The binder covered a mostly helical patch on a bacterial antibiotic biosynthesis monooxygenase: a largely nonpolar helix face, the acidic loop after it, and the edge of a second helix.

Target sequence: MIHVIAIVTAHPGKRQAILDELHAKVPLALAEEGCIEYTVTVDADVVGPMHTQTKFGEDTIIIIEKWESLDHLEAHSTAPHVEEYFSVVNSLMASRVVHFLSSTR

Starting minibinder, 81 residues: SLVEEFEREFRKYMSSPDKAAYADSFSRVVARLKKSGLDSRELRRIIRIVEEYGPEGDPRVSRDLLAILDRRLRKAERAEQ

Predicted starting complex, target first:
């Protein structure tokens, strides 16, 4: 089981364009062998006296993924729909940071 | 049935000029199909749906999805033998 946190920061004003492309591609990622989770997120609007939030920022997208194995994740990384996604969004991205994570259980 | 739900949501997704508008509902059906453990007969039904309704909506999405489904079908067929 491999967990992934992908942190994508858009150029100012470009986050929605990246979100639109991601949302159009999410069904394809979910259909792939070994994909367990593929969730596109942004900072939540959390308000309350007991809630402290450090925000990623208005230009940032966080993709939360789960894959059955590293082999499945590697196959995803070379899939045509992933290459197509990057061909559209590369110019819209200011930065991209990816974390690969293991469950402690 | 879940295959019938796939057909309904896929057709909405493919017929929309804005794929993002229906991506969430279609994604939920795809996720449920994967958890259901589809056999080869069910996978063939889904492939026929994509072949019938996909090309007119978006031939690139249809082609990518069929490639994914074909891999799943071949795996299911091997497991059933």
């Amino acid at each position: 089981m491999i967990h992934v946190i992908a942190i994508v920061t858009a150029h100012p004003g470009k986050r929605q364009a990246i979100l639109d492309e991601l949302h159009a591609k999410v069904p394809l990622a979910l259909a792939e062998e070994g994909c367990i989770e593929y969730t596109v997120t942004v900072d939540a609007d959390v308000v309350g006296p007991m809630h402290t939030q450090t925000k990623f920022g208005e230009d940032t997208i966080i993709i939360i993924e789960k894959w059955e194995s590293l082999d499945h994740l590697e196959a995803h990384s070379t899939a045509p729909h992933v290459e197509e996604y990057f061909s559209v969004v590369n110019s819209l991205m200011a930065s991209r940071v990816v974390h690969f994570l293991s469950s402690t259980r | 049935s879940l295959v019938e739900e796939f057909e309904r949501e896929f057709r909405k997704y493919m017929s929309s000029p804005d794929k993002a508008a229906y991506a969430d509902s279609f994604s939920r059906v795809v996720a449920r199909l994967k958890k259901s453990g589809l056999d080869s007969r069910e996978l063939r039904r889904i492939i026929r749906i994509v072949e019938e309704y996909g090309p007119e909506g978006d031939p690139r999405v249809s082609r990518d999805l069929l490639a994914i489904l074909d891999r799943r079908l071949r795996k299911a067929e091997r497991a059933e033998q």

All structures and outcomes here came from computational prediction, not experiment. Each trial made substitutions in the incumbent, the best design up to that point. Residues are the binder's unless assigned to the target.

## Trial 1: S27M

Ser27, on binder helix 2, only grazed the target's Val26, Pro27 and Leu30. With S27M the design ranked far worse, and no reliable pose emerged. Methionine may have been hard to fit where the helices approach closely.

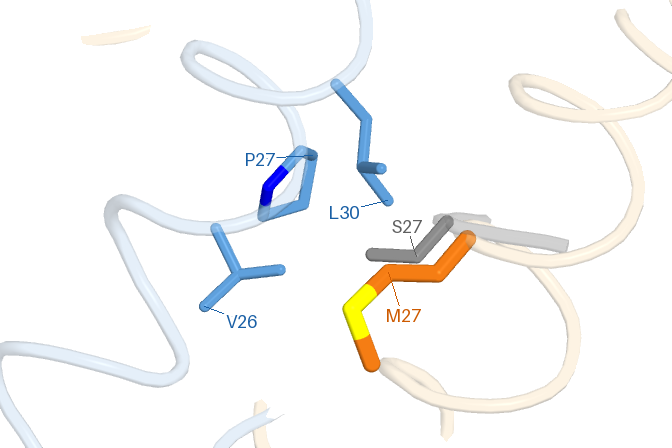
S27M beside the target's Val26, Pro27 and Leu30, with the old side chain gray, the new one orange and target residues blue. In every panel, a dashed line is a polar contact in that particular model; the text counts only contacts that most of the models share.

## Trial 2: V30F, D64E, I68F

Val30 rested on the target's Leu30 and Ala31, Asp64 on its His81, and Ile68 on its Leu28, Ala31 and Glu32. Together, V30F, D64E and I68F were expected to give a weaker binder, whose placement was uncertain. Two aromatic rings around the target's Ala31 could have crowded the interface, though no substitution was isolated.

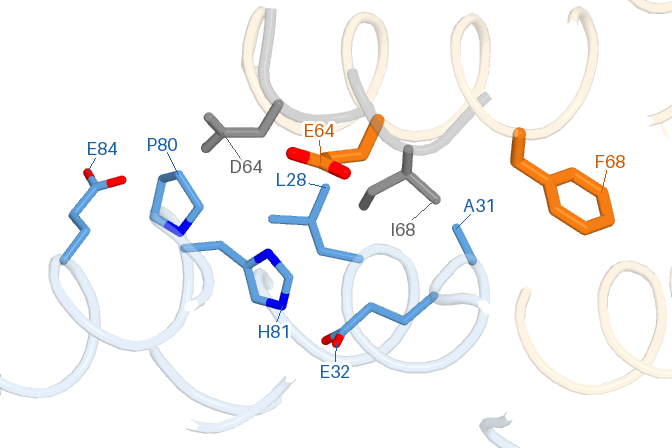
D64E and I68F with the target's Leu28, Ala31, Glu32 and His81.

## Trial 3: R60L, V61A, K75R

On helix 4, Arg60 and Lys75 formed salt bridges with the target's Glu84 and Glu33 respectively, while Val61 brushed its Leu28. R60L, V61A and K75R left the ranking about level, so the incumbent stayed. Leu60 gave up its bridge and Arg75 kept the other. Ala61 packed on the target's Leu28, and Asp64 gained hydrogen bonds to its His81, possibly offsetting the losses.

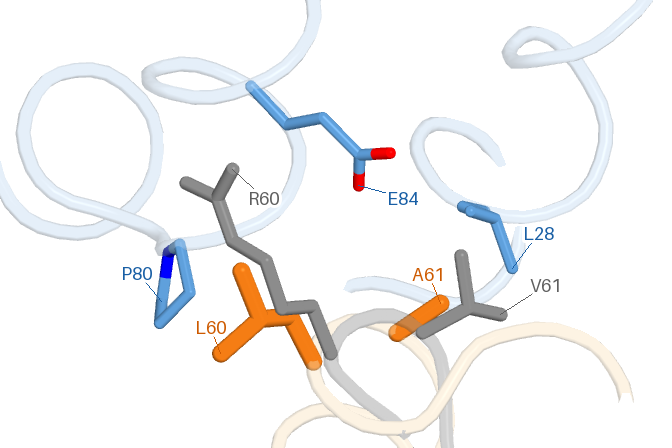
R60L and V61A near the target's Leu28, Pro80 and Glu84, with the old binder laid onto the new pose.

## Trial 4: S27Q

S27Q replaced the same serine, lightly touching the target's Val26, Pro27 and Leu30, with a longer polar residue. It ranked worse and could not be placed with confidence. Since methionine also fared poorly, size seemed a likelier problem than polarity.

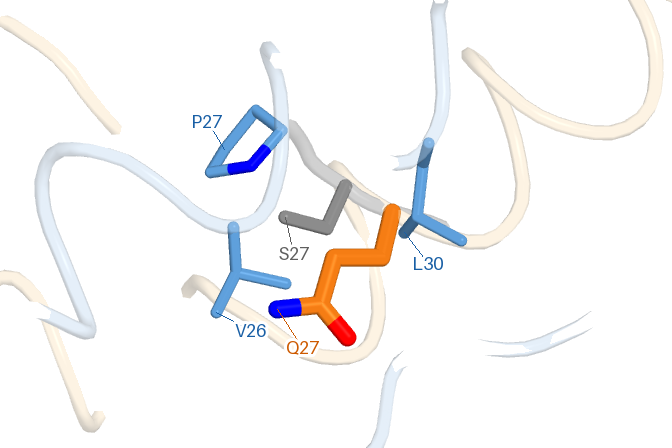
S27Q beside the target's Val26, Pro27 and Leu30.

## Trial 5: F26M, V30N, R60N

Phe26 lay against the target's Pro27, Val30 against its Leu30 and Ala31, and Arg60 paired with its Glu84. F26M, V30N and R60N were expected to make a far weaker binder, with no dependable pose. Losing an aromatic ring and putting an amide against nonpolar surface were both plausible costs.

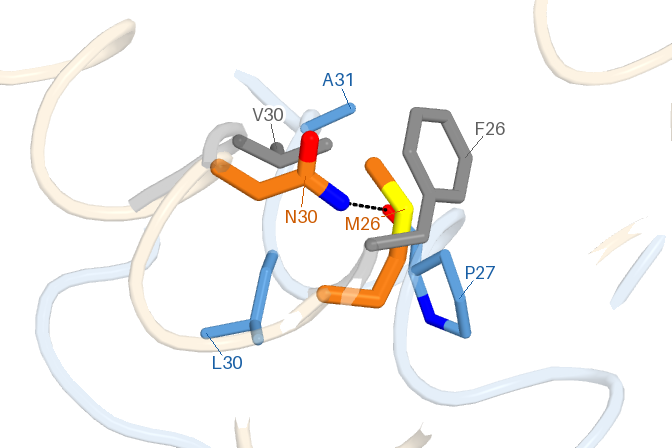
V30N and F26M with the target's Pro27, Leu30 and Ala31.

## Trial 6: K34E, L65I, K75A

Lys34 hydrogen-bonded to the target's backbone at Leu30, Glu32 and Cys35. Leu65 packed on the target's Leu28, and Lys75 paired with its Glu33. The combination of K34E, L65I and K75A ranked worse, leaving the pose unresolved. Removing two positive charges beside an acidic loop may have contributed.

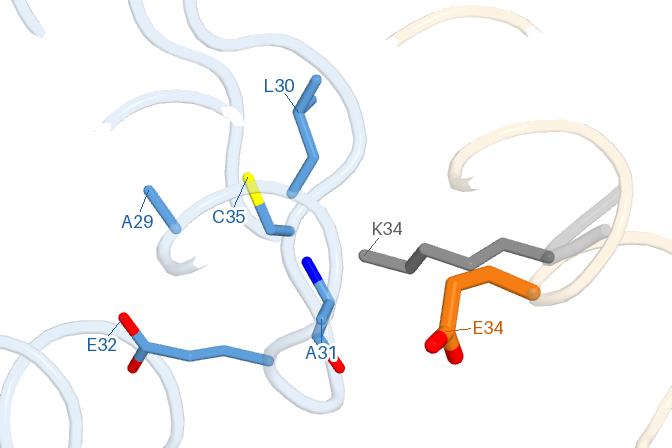
K34E near the target's Leu30, Ala31, Glu32 and Cys35.

## Trial 7: A20Q, K34E, D64E

Ala20 skimmed the target's Asp20 and His23, Lys34 bonded to its backbone, and Asp64 leaned on its His81. With A20Q, K34E and D64E, predicted binding was essentially unchanged, and the incumbent was retained.

Gln20 hydrogen-bonded to the target's Asp20 and packed on its His23, while Glu64 reached its Leu28. Glu34 traded lysine's hydrogen bonds for one to the target's Gly34 backbone, but sat near the like charge of its Glu68. Gains and losses may have cancelled, and Lys34 was evidently replaceable in this combination.

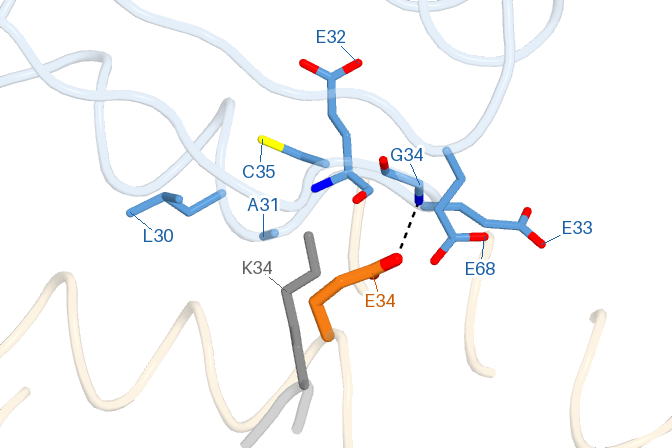
K34E with the target's Leu30 through Cys35 and Glu68.

## Trial 8: Y13F

Tyr13, on helix 1, packed on the target's Pro27 and hydrogen-bonded to its Ala24 backbone. Y13F, which removes only the hydroxyl, ranked better and became the incumbent. Phe13 packed on both target residues. Burying a hydroxyl means stripping away its water, and this hydrogen bond may not have repaid that cost.

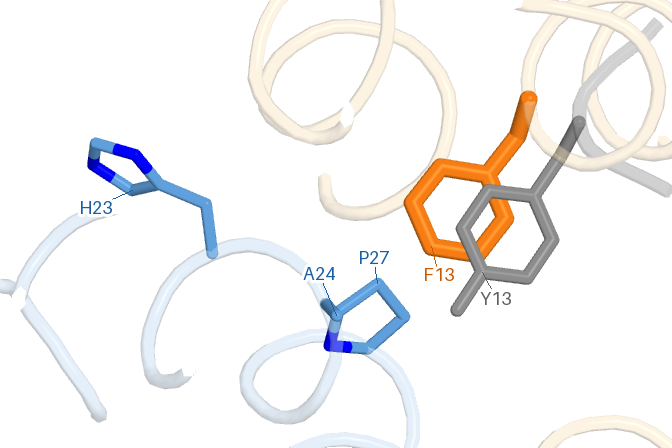
Y13F with the target's His23, Ala24 and Pro27.

## Trial 9: S27M, K34A, L69F

Ser27 had little contact, Lys34 held the target's loop backbone, and Leu69 had no steady partner. S27M, K34A and L69F together were expected to yield a weaker binder.

This time Met27 did pack on the target's Val26, Pro27 and Leu30, and Phe69 reached its Ala31. However, Ala34 lost the hydrogen bonds, and Phe13, Lys19 and Ala20 each lost a packing contact. Methionine may have fitted only by shifting the binder, although its share of the result was unclear.

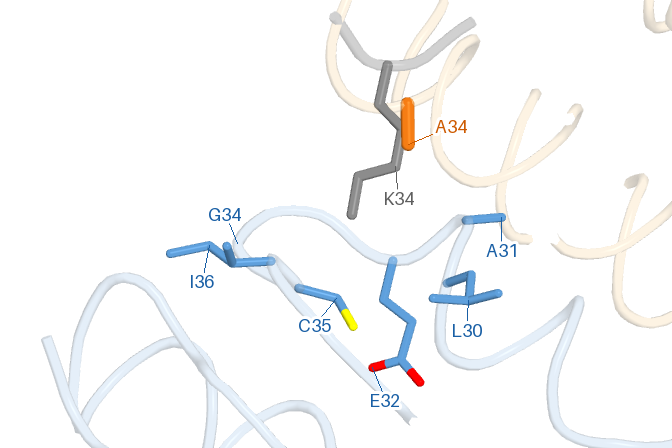
K34A near the target's Leu30, Glu32 and Cys35.

## Trial 10: A23V

Ala23, on helix 2, packed only on the target's His23. A23V was expected to be a stronger binder and was carried forward. Val23 also reached the target's Val26 and Pro27, and Lys19 gained contact with its His23. The two added methyl groups probably filled spare room against nonpolar surface.

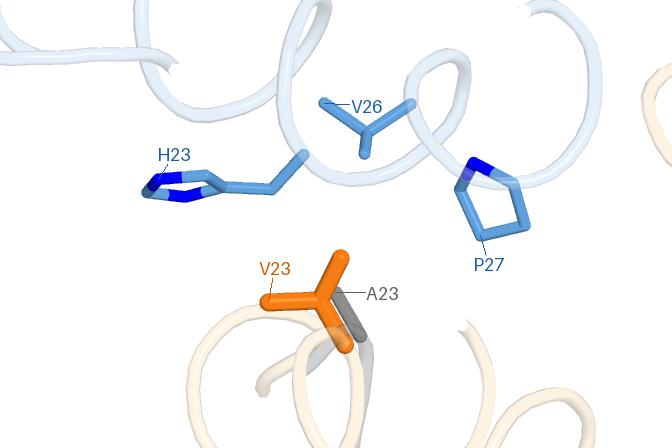
A23V with the target's His23, Val26 and Pro27.

## Trial 11: K19H, S27L, K75E

Lys19 lay on the target's His23 and Ala24, Ser27 grazed the same helix, and Lys75 just touched its Glu33. K19H, S27L and K75E ranked far worse and gave no trustworthy pose. Bulk at position 27 was again a suspect, as was repulsion between Glu75 and the acidic loop.

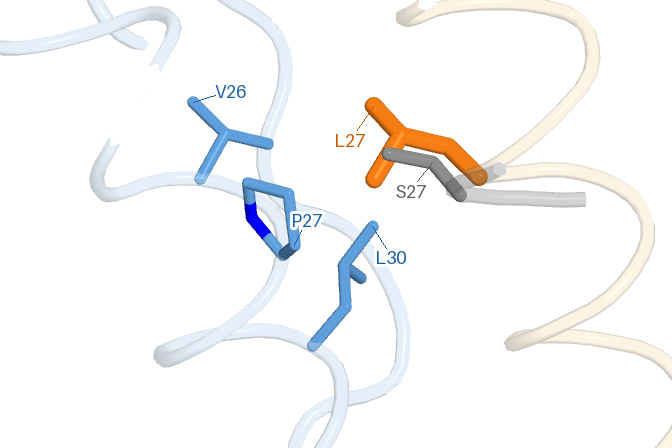
S27L beside the target's Val26, Pro27 and Leu30.

## Trial 12: L65I

Leu65 packed against the target's Leu28. On its own, L65I ranked worse. Ile65 kept that contact, but Arg60 no longer packed on the target's Glu84. Branching closer to the backbone may have nudged helix 4, which could also have mattered in trial 6.

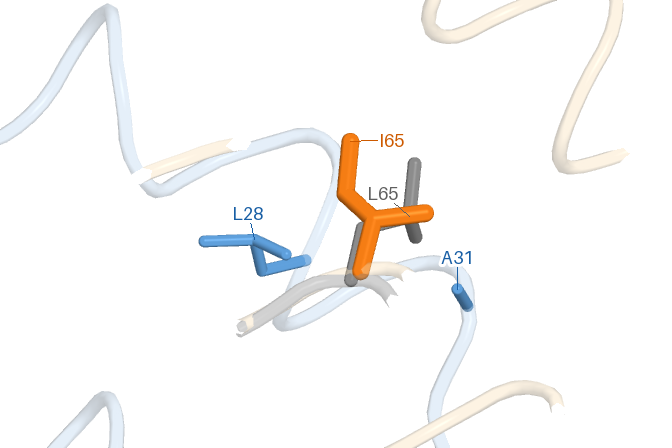
L65I with the target's Leu28 and Ala31.

## Trial 13: A76V

Ala76, late in helix 4, made no steady contact with the target. A76V ranked better and joined the incumbent. Val76 made none either, so the contacts did not explain the gain.

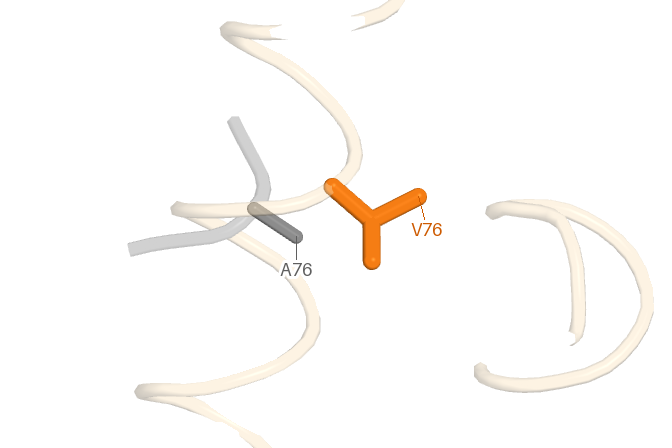
A76V, with no target residue close enough to draw.

## Trial 14: S16A, A21E, V61I

Ser16, in a loop, and Ala21, on helix 2, had no steady target contacts, whereas Val61 now packed on the target's Leu28. With S16A, A21E and V61I the design was expected to be a stronger binder, and all were kept. Ile61 only brushed the target's Ala24 and Leu28, the other two made no steady contact, and Asp18 came near the like-charged target Asp20. None of this accounted for the improvement.

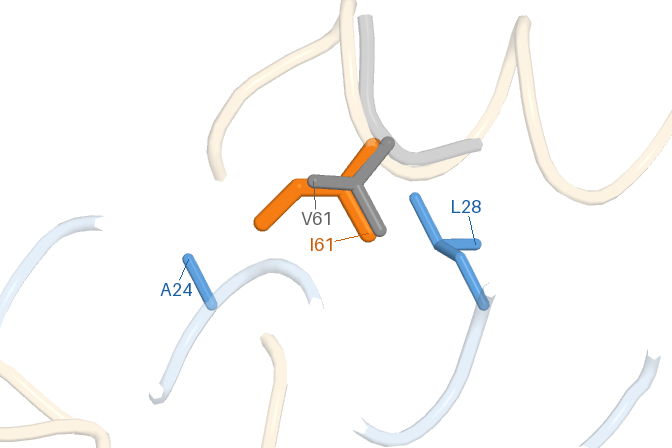
V61I with the target's Ala24 and Leu28.

## Trial 15: S1G, S15A, R71K

Ser1, Ser15 and Arg71 all lacked steady target contacts. S1G, S15A and R71K ranked about the same and were not adopted. The new residues also stayed off the target, and a new salt bridge from Arg72 to its Glu33 brought no evident benefit.

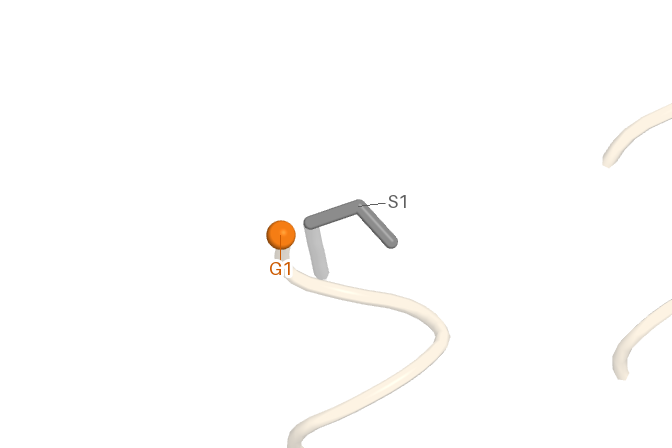
S1G, with no target residue close enough to draw.

## Trial 16: V30I

Val30 sat on the target's Leu30 and Ala31. V30I made no appreciable difference to predicted binding, so valine stayed. Ile30 packed on the same pair, suggesting that an extra carbon was tolerated but added little.

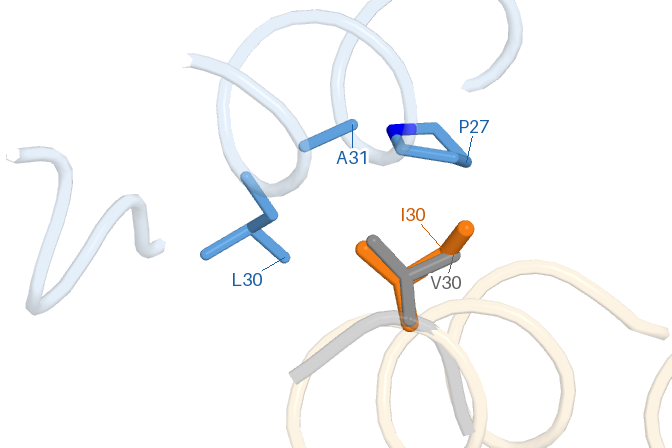
V30I with the target's Pro27, Leu30 and Ala31.

## What this target wants

The best design carried Y13F, S16A, A21E, A23V, V61I and A76V. It ranked far better than the start and had a confidently predicted interface.

Final sequence: SLVEEFEREFRKFMSAPDKAEYVDSFSRVVARLKKSGLDSRELRRIIRIVEEYGPEGDPRISRDLLAILDRRLRKVERAEQ

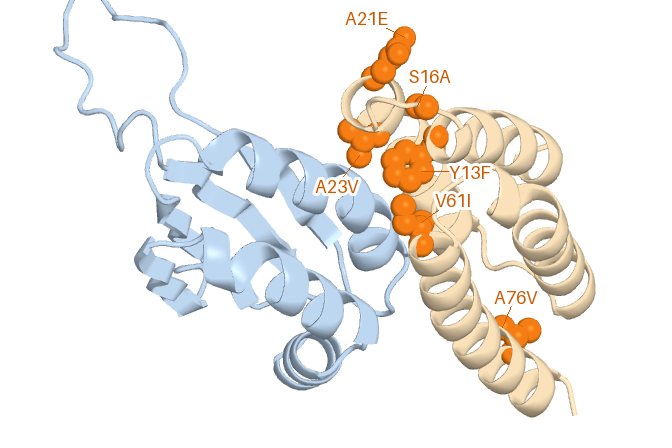
The final complex, target pale blue and binder pale orange, with side chains that differ from the start as orange spheres.

The predictions favored closely fitted nonpolar side chains along the target's helix: phenylalanine at binder position 13 and valine at 23, joining Phe26 around the target's Pro27. Valine or isoleucine suited position 30, while Leu65 and Ile68 covered the target's Leu28.

At the edges, Lys34 bonded to the target's loop backbone, and Lys75 and Arg63 paired with its Glu33 and Glu84. These charges seemed more negotiable, since designs lacking Lys34 or the earlier Arg60 bridge could hold their rank.

The predictions disfavored larger residues at position 27 and isoleucine at 65. Phenylalanine at 30 or 68, asparagine at 30, methionine at 26 and loss of positive charge at 75 also looked risky, though each was tested only in combination.